# Side-chain changes in a minibinder against a GAF domain-containing protein

The target is a GAF domain-containing protein from Chitinibacteraceae.

Target sequence: MLSPELPANEIDRIATLQRLQLLDTPPDPVFNELIEYAASALEVPHALISIVDETRQWFKASSLPGMDQTGRDISFCAHAILNPTELMEVEDALLDARFWDNPLVIGEPHIRFYAGAPIVLSNGHAIGTVCVIDTKPHALTEEQAMILRALAQIAAGEIERQYPPEPLAH

Starting binder sequence: DEEIEEILEEIREKLKKISKKHLKRLLRLVRRLRGDPDVDDDDDLSDEELIEEILRIIRDSPPDQREVLIIIVRFFARRFPRRQ

The predicted pose of the binder on its target:
Amino acid sequence: MLSPELPANEIDRIATLQRLQLLDTPPDPVFNELIEYAASALEVPHALISIVDETRQWFKASSLPGMDQTGRDISFCAHAILNPTELMEVEDALLDARFWDNPLVIGEPHIRFYAGAPIVLSNGHAIGTVCVIDTKPHALTEEQAMILRALAQIAAGEIERQYPPEPLAH
Amino acid sequence: DEEIEEILEEIREKLKKISKKHLKRLLRLVRRLRGDPDVDDDDDLSDEELIEEILRIIRDSPPDQREVLIIIVRFFARRFPRRQ
């Protein structure tokens, strides 16, 4: 298992995330609808909106039962945010040097396919992804990749609208 | 102009086959892609009004954004269950 590197801008990225006050908020129908679109469009069983915090990934929306967060070191999304302008696609995690022995691959939910489009805020920071997973290998068409990126763009806008940054206290 | 209207007519015919529930979902998606605010009274629109609003948004979009919207609307229109 290859632990993800930190983005070059990590201090500023985390400061941005904290000012949103997004973490640990209750479920929201808007984001649940976005992941329903993602799973349907990419024809996979599971989709998530994963927020990459300092030491964890936290799921603002998830179709995986009973899973609210994981450690950041095992997160596929923590790798995806290293390249904010690119969709990250892993056609088969068992054939990927980063993930072949990852706990999420060798154990539940037995990930084989992953695709994640970074959620990039208006200030350029990637705070997480709209992502999909399957227990079977898969490859996205160009149209499916475009749709996933568009849904991540929507997620970014909705996050900034519903969770505008709070002024610093004091 | 004539080419875009032919595409929009094709899309209209596909959207007529979709339930009101899914038309409302698609209109919300289209508005959010444009950065437009949600509209509270979409629930009051008829199927025909929902369809025409989706088409209006596509037609009024800048050409590069219009192309993306057309792809997305065609994709989801094909995937949603047909009207019972």

Every structure and binding outcome described here comes from computation, with no experimental measurement behind it.

## Helix 4 and the loop after helix 2

The first trial, R79Q in helix 4 of the binder, is predicted to leave binding about the same. The arginine forms a salt bridge with target E43, whereas the shorter, neutral glutamine only grazes target S40, which suggests that this charge pair contributes little. The template, meaning the best design so far and the basis for each new trial, remains the starting sequence.

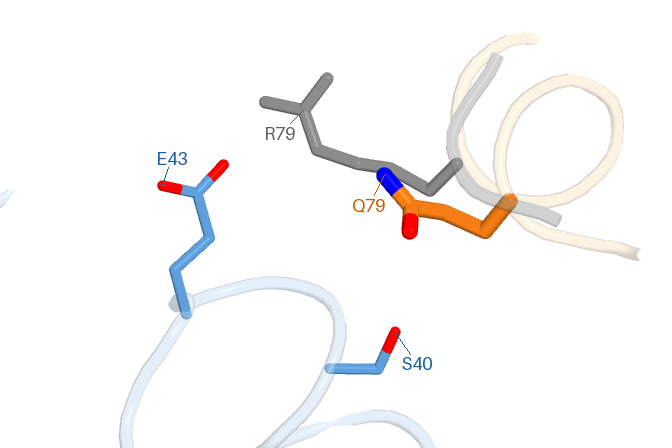
The binder change R79Q is shown with the old side chain in gray, the new one in orange, and target S40 and E43 in blue. Only one of the repeated predictions is pictured each time, with dashes for its possible hydrogen bonds; only those that persist from model to model count as bonds in the text.

P37Y, in the binder loop following helix 2, is predicted to boost binding. Proline makes only glancing contact with target R161, while tyrosine lies against both E158 and R161 of the target. These charged residues have aliphatic stems on which an aromatic ring can rest, and the added packing plausibly accounts for the gain, although removing proline may also free the loop to adjust. The change enters the template.

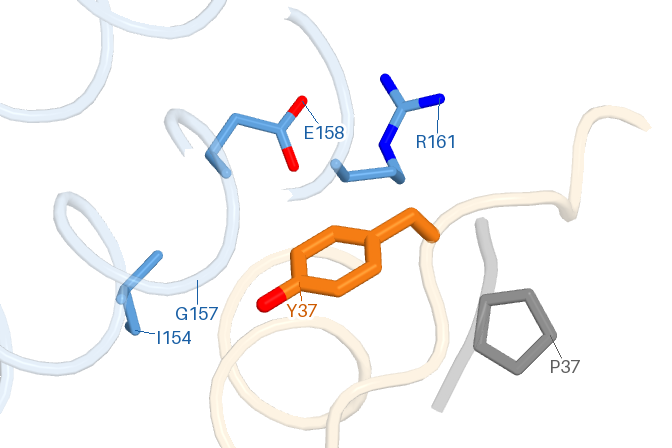
Binder P37Y is shown with target I154, G157, E158 and R161.

The helix 4 change I71A is predicted to boost binding greatly. Isoleucine packs against target E143 and M146, and alanine retains only E143, but the neighboring contacts shift. Binder E67 now meets target M146, binder F75 packs against target S40, and binder R79 trades its salt bridge with target E43 for a hydrogen bond to S40. Binder F76 also loses contact with target A41. One reading is that the bulky, branched isoleucine hinders the seating of the helix, and that a small, helix-favoring residue lets it settle. I71A is carried forward alongside P37Y.

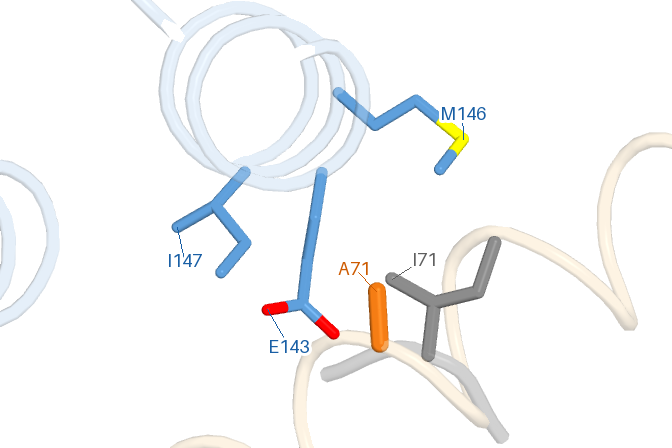
Binder I71A appears beside target E143, M146 and I147.

## The surface around target I154 and E158

In helix 2 of the binder, R32Y is predicted to diminish binding sharply. The template's arginine lies along target I154 and E158 and forms a salt bridge with the latter. With tyrosine, the complex cannot be modelled reliably, so there are no new contacts to interpret. A rigid ring may fit poorly where a flexible chain lies easily. The template keeps arginine.

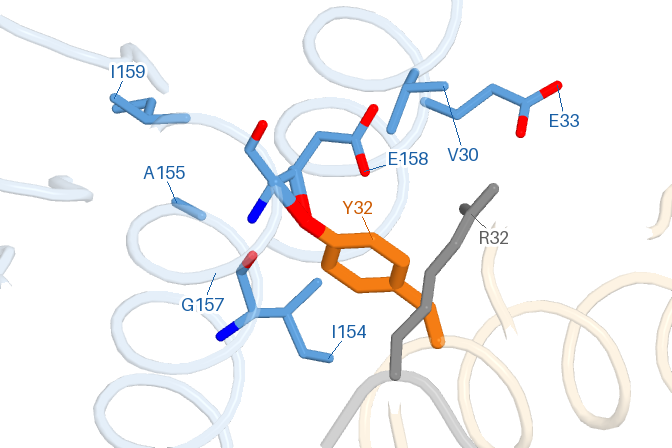
Binder R32Y is drawn among target residues including V30, E33, I154 and E158.

Returning to the binder loop, Y37L has little predicted effect on binding. In the current template the tyrosine rests on target G157, E158 and R161, whereas leucine finds no consistent partner. The contacts do not explain why this loss is tolerated. It raises the possibility that the earlier gain owes something to removing proline, or that the ring matters less once I71A is present. Tyrosine stays in the template.

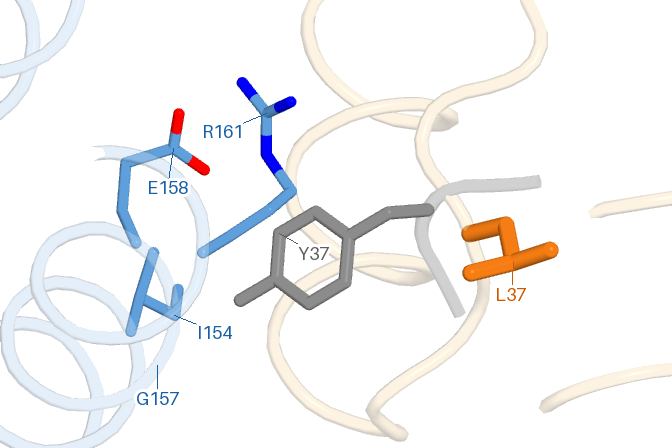
Binder Y37L is shown near target I154, G157, E158 and R161.

With the binder change R32M, predicted binding is essentially unchanged. Methionine preserves the packing against target I154 and E158 but cannot form the salt bridge, and binder Y37 loses its contacts with target G157 and E158. Taken with R32Y, this trial suggests that a long, flexible side chain matters more at position 32 than a positive charge. The change is not adopted.

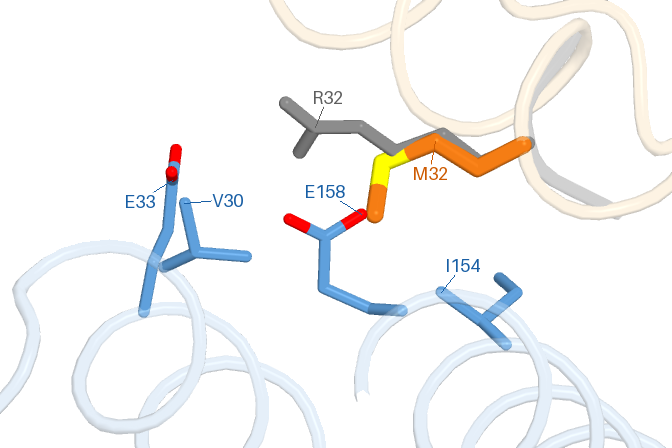
Target V30, E33, I154 and E158 are drawn around the binder change R32M.

## Contacts with target Y37 and M146

F76W, in binder helix 4, is predicted to diminish binding substantially. Phenylalanine and tryptophan both pack against target Y37, so the contacts alone do not account for the result. The larger indole may be difficult to accommodate between the helices, and the template retains phenylalanine.

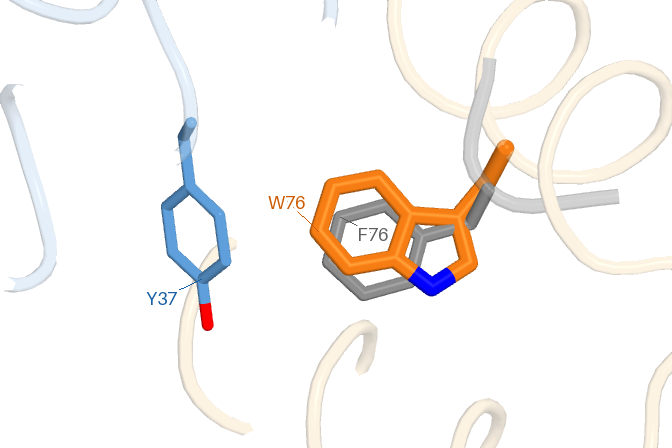
Binder F76W is shown next to target Y37.

The trial of L29V in binder helix 2 yields a design with greatly diminished predicted binding. Leucine spans target Y37 and I154, linking hydrophobic side chains from separate target helices, while the valine design has no dependable placement on the target. Valine is shorter and branches next to the backbone, so it may both fall short of these partners and suit the helix less well. Leucine is kept.

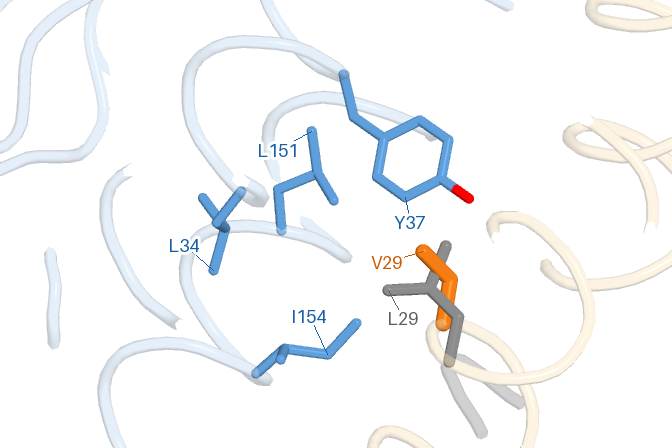
Binder L29V appears with target L34, Y37, L151 and I154.

Shortening an acidic side chain in binder helix 4, through E67D, is predicted neither to boost nor to diminish binding appreciably. Glutamate leans on target M146, which aspartate, with one methylene fewer, scarcely reaches. This packing appears to be a minor part of the interface, and the template stands.

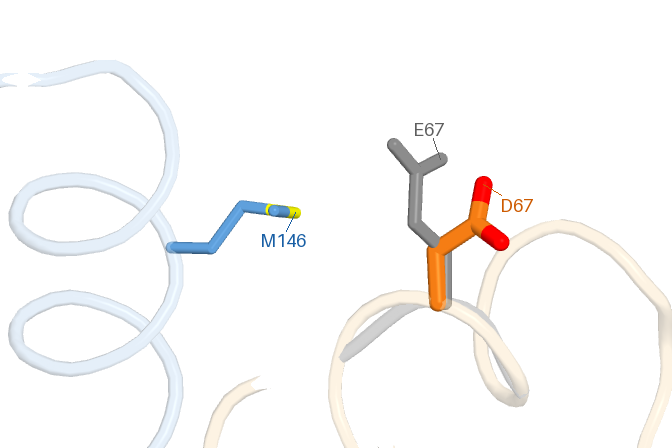
Binder E67D is drawn beside target M146.

At the adjacent binder position, V68T leaves predicted binding roughly level. Valine contacts target M146, while threonine only brushes M146 and A150 of the target. The two side chains are similar in shape, and the tolerance of a hydroxyl in place of a methyl suggests that little depends on hydrophobic burial here. Valine remains in place.

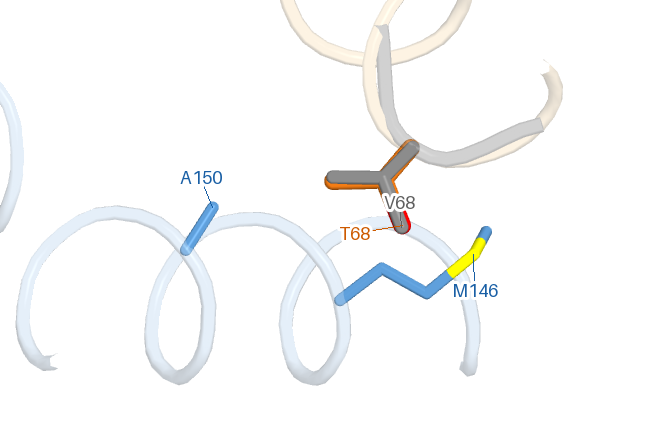
Binder V68T is shown with target M146 and A150.

## The target helix from E33 to A41

F75Y adds a hydroxyl to a ring in binder helix 4 and is predicted to diminish binding markedly. Phenylalanine nestles among target Y37, S40, A41 and I147. Tyrosine hydrogen bonds to the backbone of target S40 and A41 and still packs against A41, but gives up the rest of that packing. Satisfying the hydroxyl probably draws the ring out of a largely nonpolar seat, a cost that the new hydrogen bonds seem unable to repay. The template keeps phenylalanine.

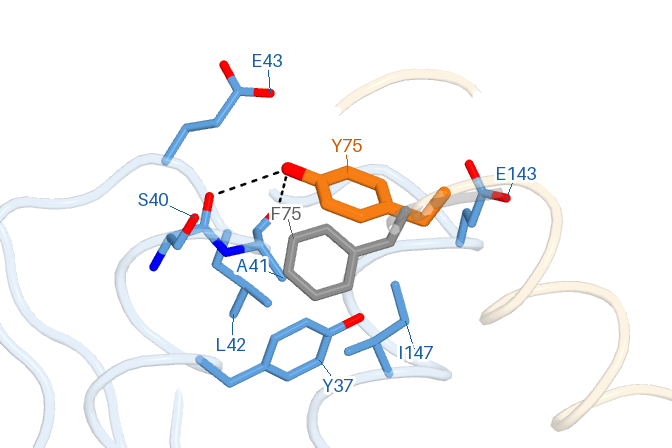
Binder F75Y appears among target residues including Y37, S40, A41 and I147.

In binder helix 2, R25L is predicted to diminish binding by a wide margin. Arginine forms salt bridges with target E33 and E36, and it both hydrogen bonds to and packs against target Y37. Leucine retains only the packing. Contacts shift along helix 4 as well: binder A71 moves from target E143 to M146, binder F75 exchanges target S40 for Q144, and binder E67 leaves M146. The likeliest cause is the loss of a charged partner for the acidic patch, and the change is set aside.

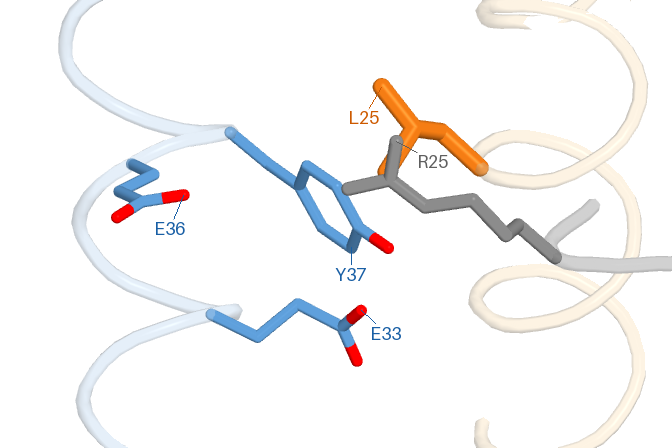
Binder R25L is shown with target E33, E36 and Y37.

At the same binder position, R25M is predicted to diminish binding severely. Methionine also lies against target Y37 without replacing any of arginine's polar interactions. Elsewhere, binder L29, E67 and A71 part from target I154, M146 and E143, respectively, while binder R79 gains packing and a salt bridge with target E43. Since neither a branched nor a flexible hydrophobic residue substitutes for it, the guanidinium group appears to be what position 25 needs. This contrasts with position 32, where the same change is tolerated. Arginine stays.

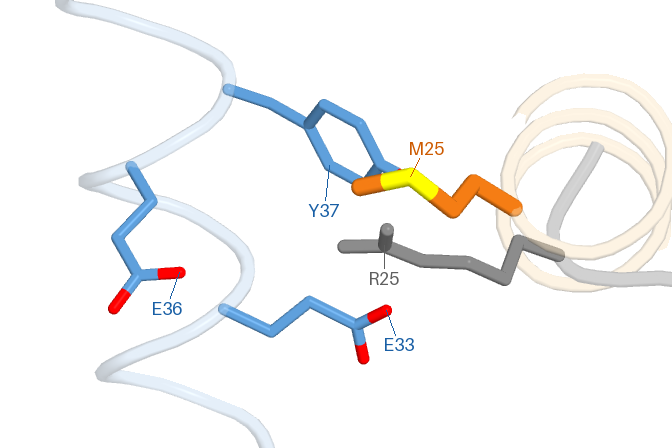
Target E33, E36 and Y37 are drawn beside the binder change R25M.

## The target face from I147 to I154

For I72Y in binder helix 4, the prediction is strongly diminished binding. Isoleucine is only lightly in touch with target I147 and A150, yet the tyrosine design gives no trustworthy model of the complex. A plausible inference is that the space here is too confined for a large ring with a polar tip, so sparse contact need not imply room to grow. Isoleucine is retained.

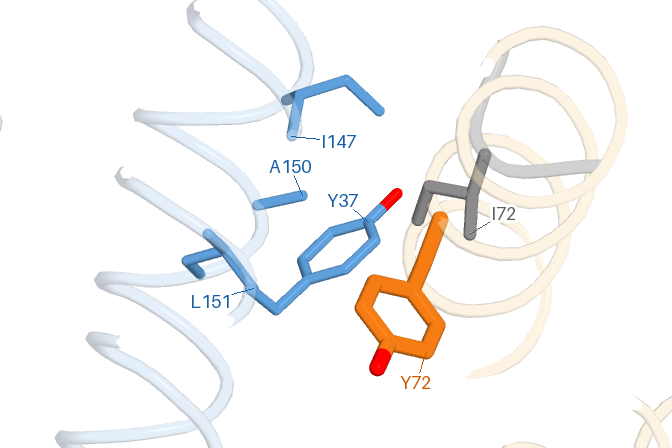
Binder I72Y is shown near target Y37, I147, A150 and L151.

Enlarging a binder helix 2 residue through L29F is predicted to diminish binding greatly. Where leucine bridges target Y37 and I154, phenylalanine packs against target E33, L34 and Y37, all on a single helix, and no longer engages I154. With both valine and phenylalanine disfavored, the site seems to select for leucine's size and shape beyond simple hydrophobicity. The template is unaltered.

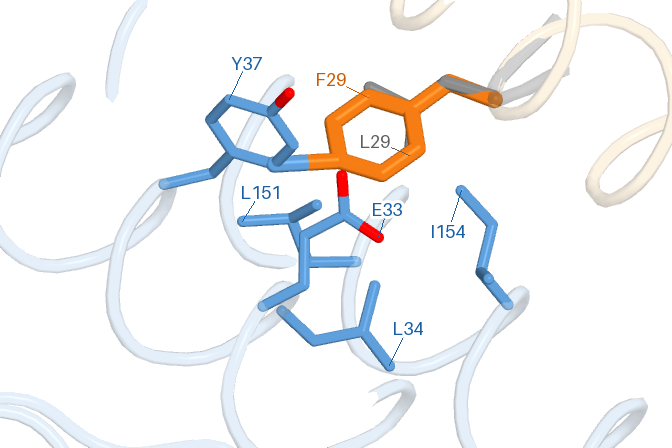
Binder L29F appears with target E33, L34, Y37, L151 and I154.

One turn further along binder helix 2, L33Y is predicted to boost binding. Leucine and tyrosine both pack against target A150, Q153 and I154, and both make a backbone hydrogen bond with Q153. The unchanged partners leave the gain unexplained, although the broader ring may cover the same surface more fully, with its hydroxyl compatible with polar surroundings. The change joins the template.

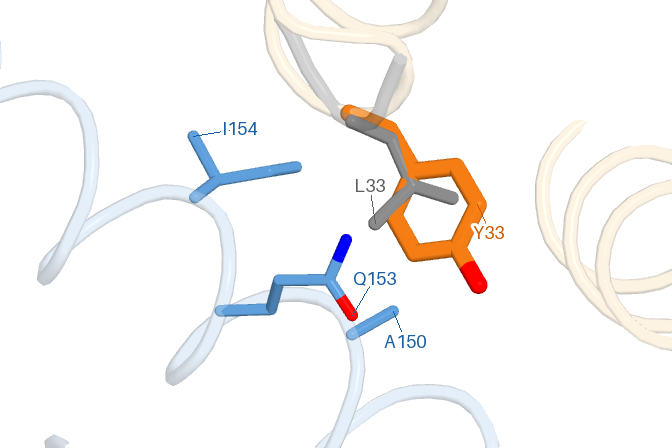
Binder L33Y is drawn beside target A150, Q153 and I154.

## The interface as a whole

The best design combines L33Y, P37Y and I71A, which together are predicted to boost binding greatly over the starting sequence, and its interface is modelled with confidence.

Final binder sequence: DEEIEEILEEIREKLKKISKKHLKRLLRLVRRYRGDYDVDDDDDLSDEELIEEILRIIRDSPPDQREVLIAIVRFFARRFPRRQ

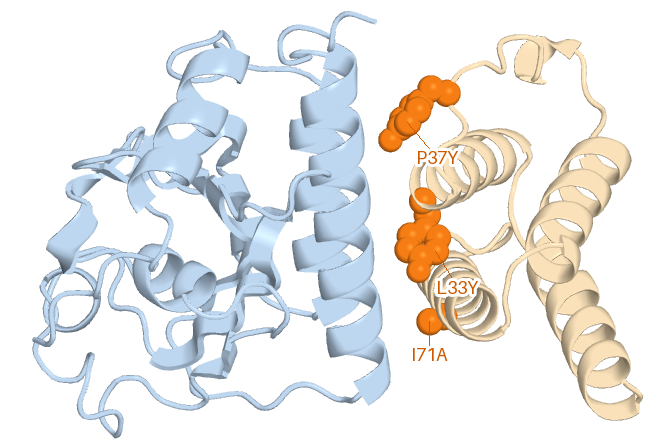
The final complex is shown with the target in pale blue, the binder in pale orange, and side chains that differ from the start as orange spheres.

The predictions favor a binder that fits closely against the hydrophobic surface formed by target Y37, A41, I147 and I154 and supplies a positive charge to target E33 and E36. Binder R25 provides that charge, while binder L29, F75 and F76 appear to carry the central packing. Beside them, the models favor a small residue such as alanine at binder position 71, tyrosine at 33, and a long, flexible chain such as arginine or methionine at 32. At loop position 37, tyrosine is preferred to proline, with leucine performing comparably to tyrosine.

Binder positions 67, 68 and 79 tolerate the modest changes tried, without predicted benefit. Binder R78 forms a salt bridge with target E143 in the final model, but no trial tests its contribution.

The changes to avoid, according to the predictions, are hydrophobic replacements for binder R25, a smaller or larger residue in place of L29, tyrosine at 32 or 72, a hydroxyl on F75, and a bigger ring at 76. Added aromatic bulk is favored only toward the stretch of target helix from A150 to R161, at binder positions 33 and 37, while the center of the interface appears to call for a precise fit.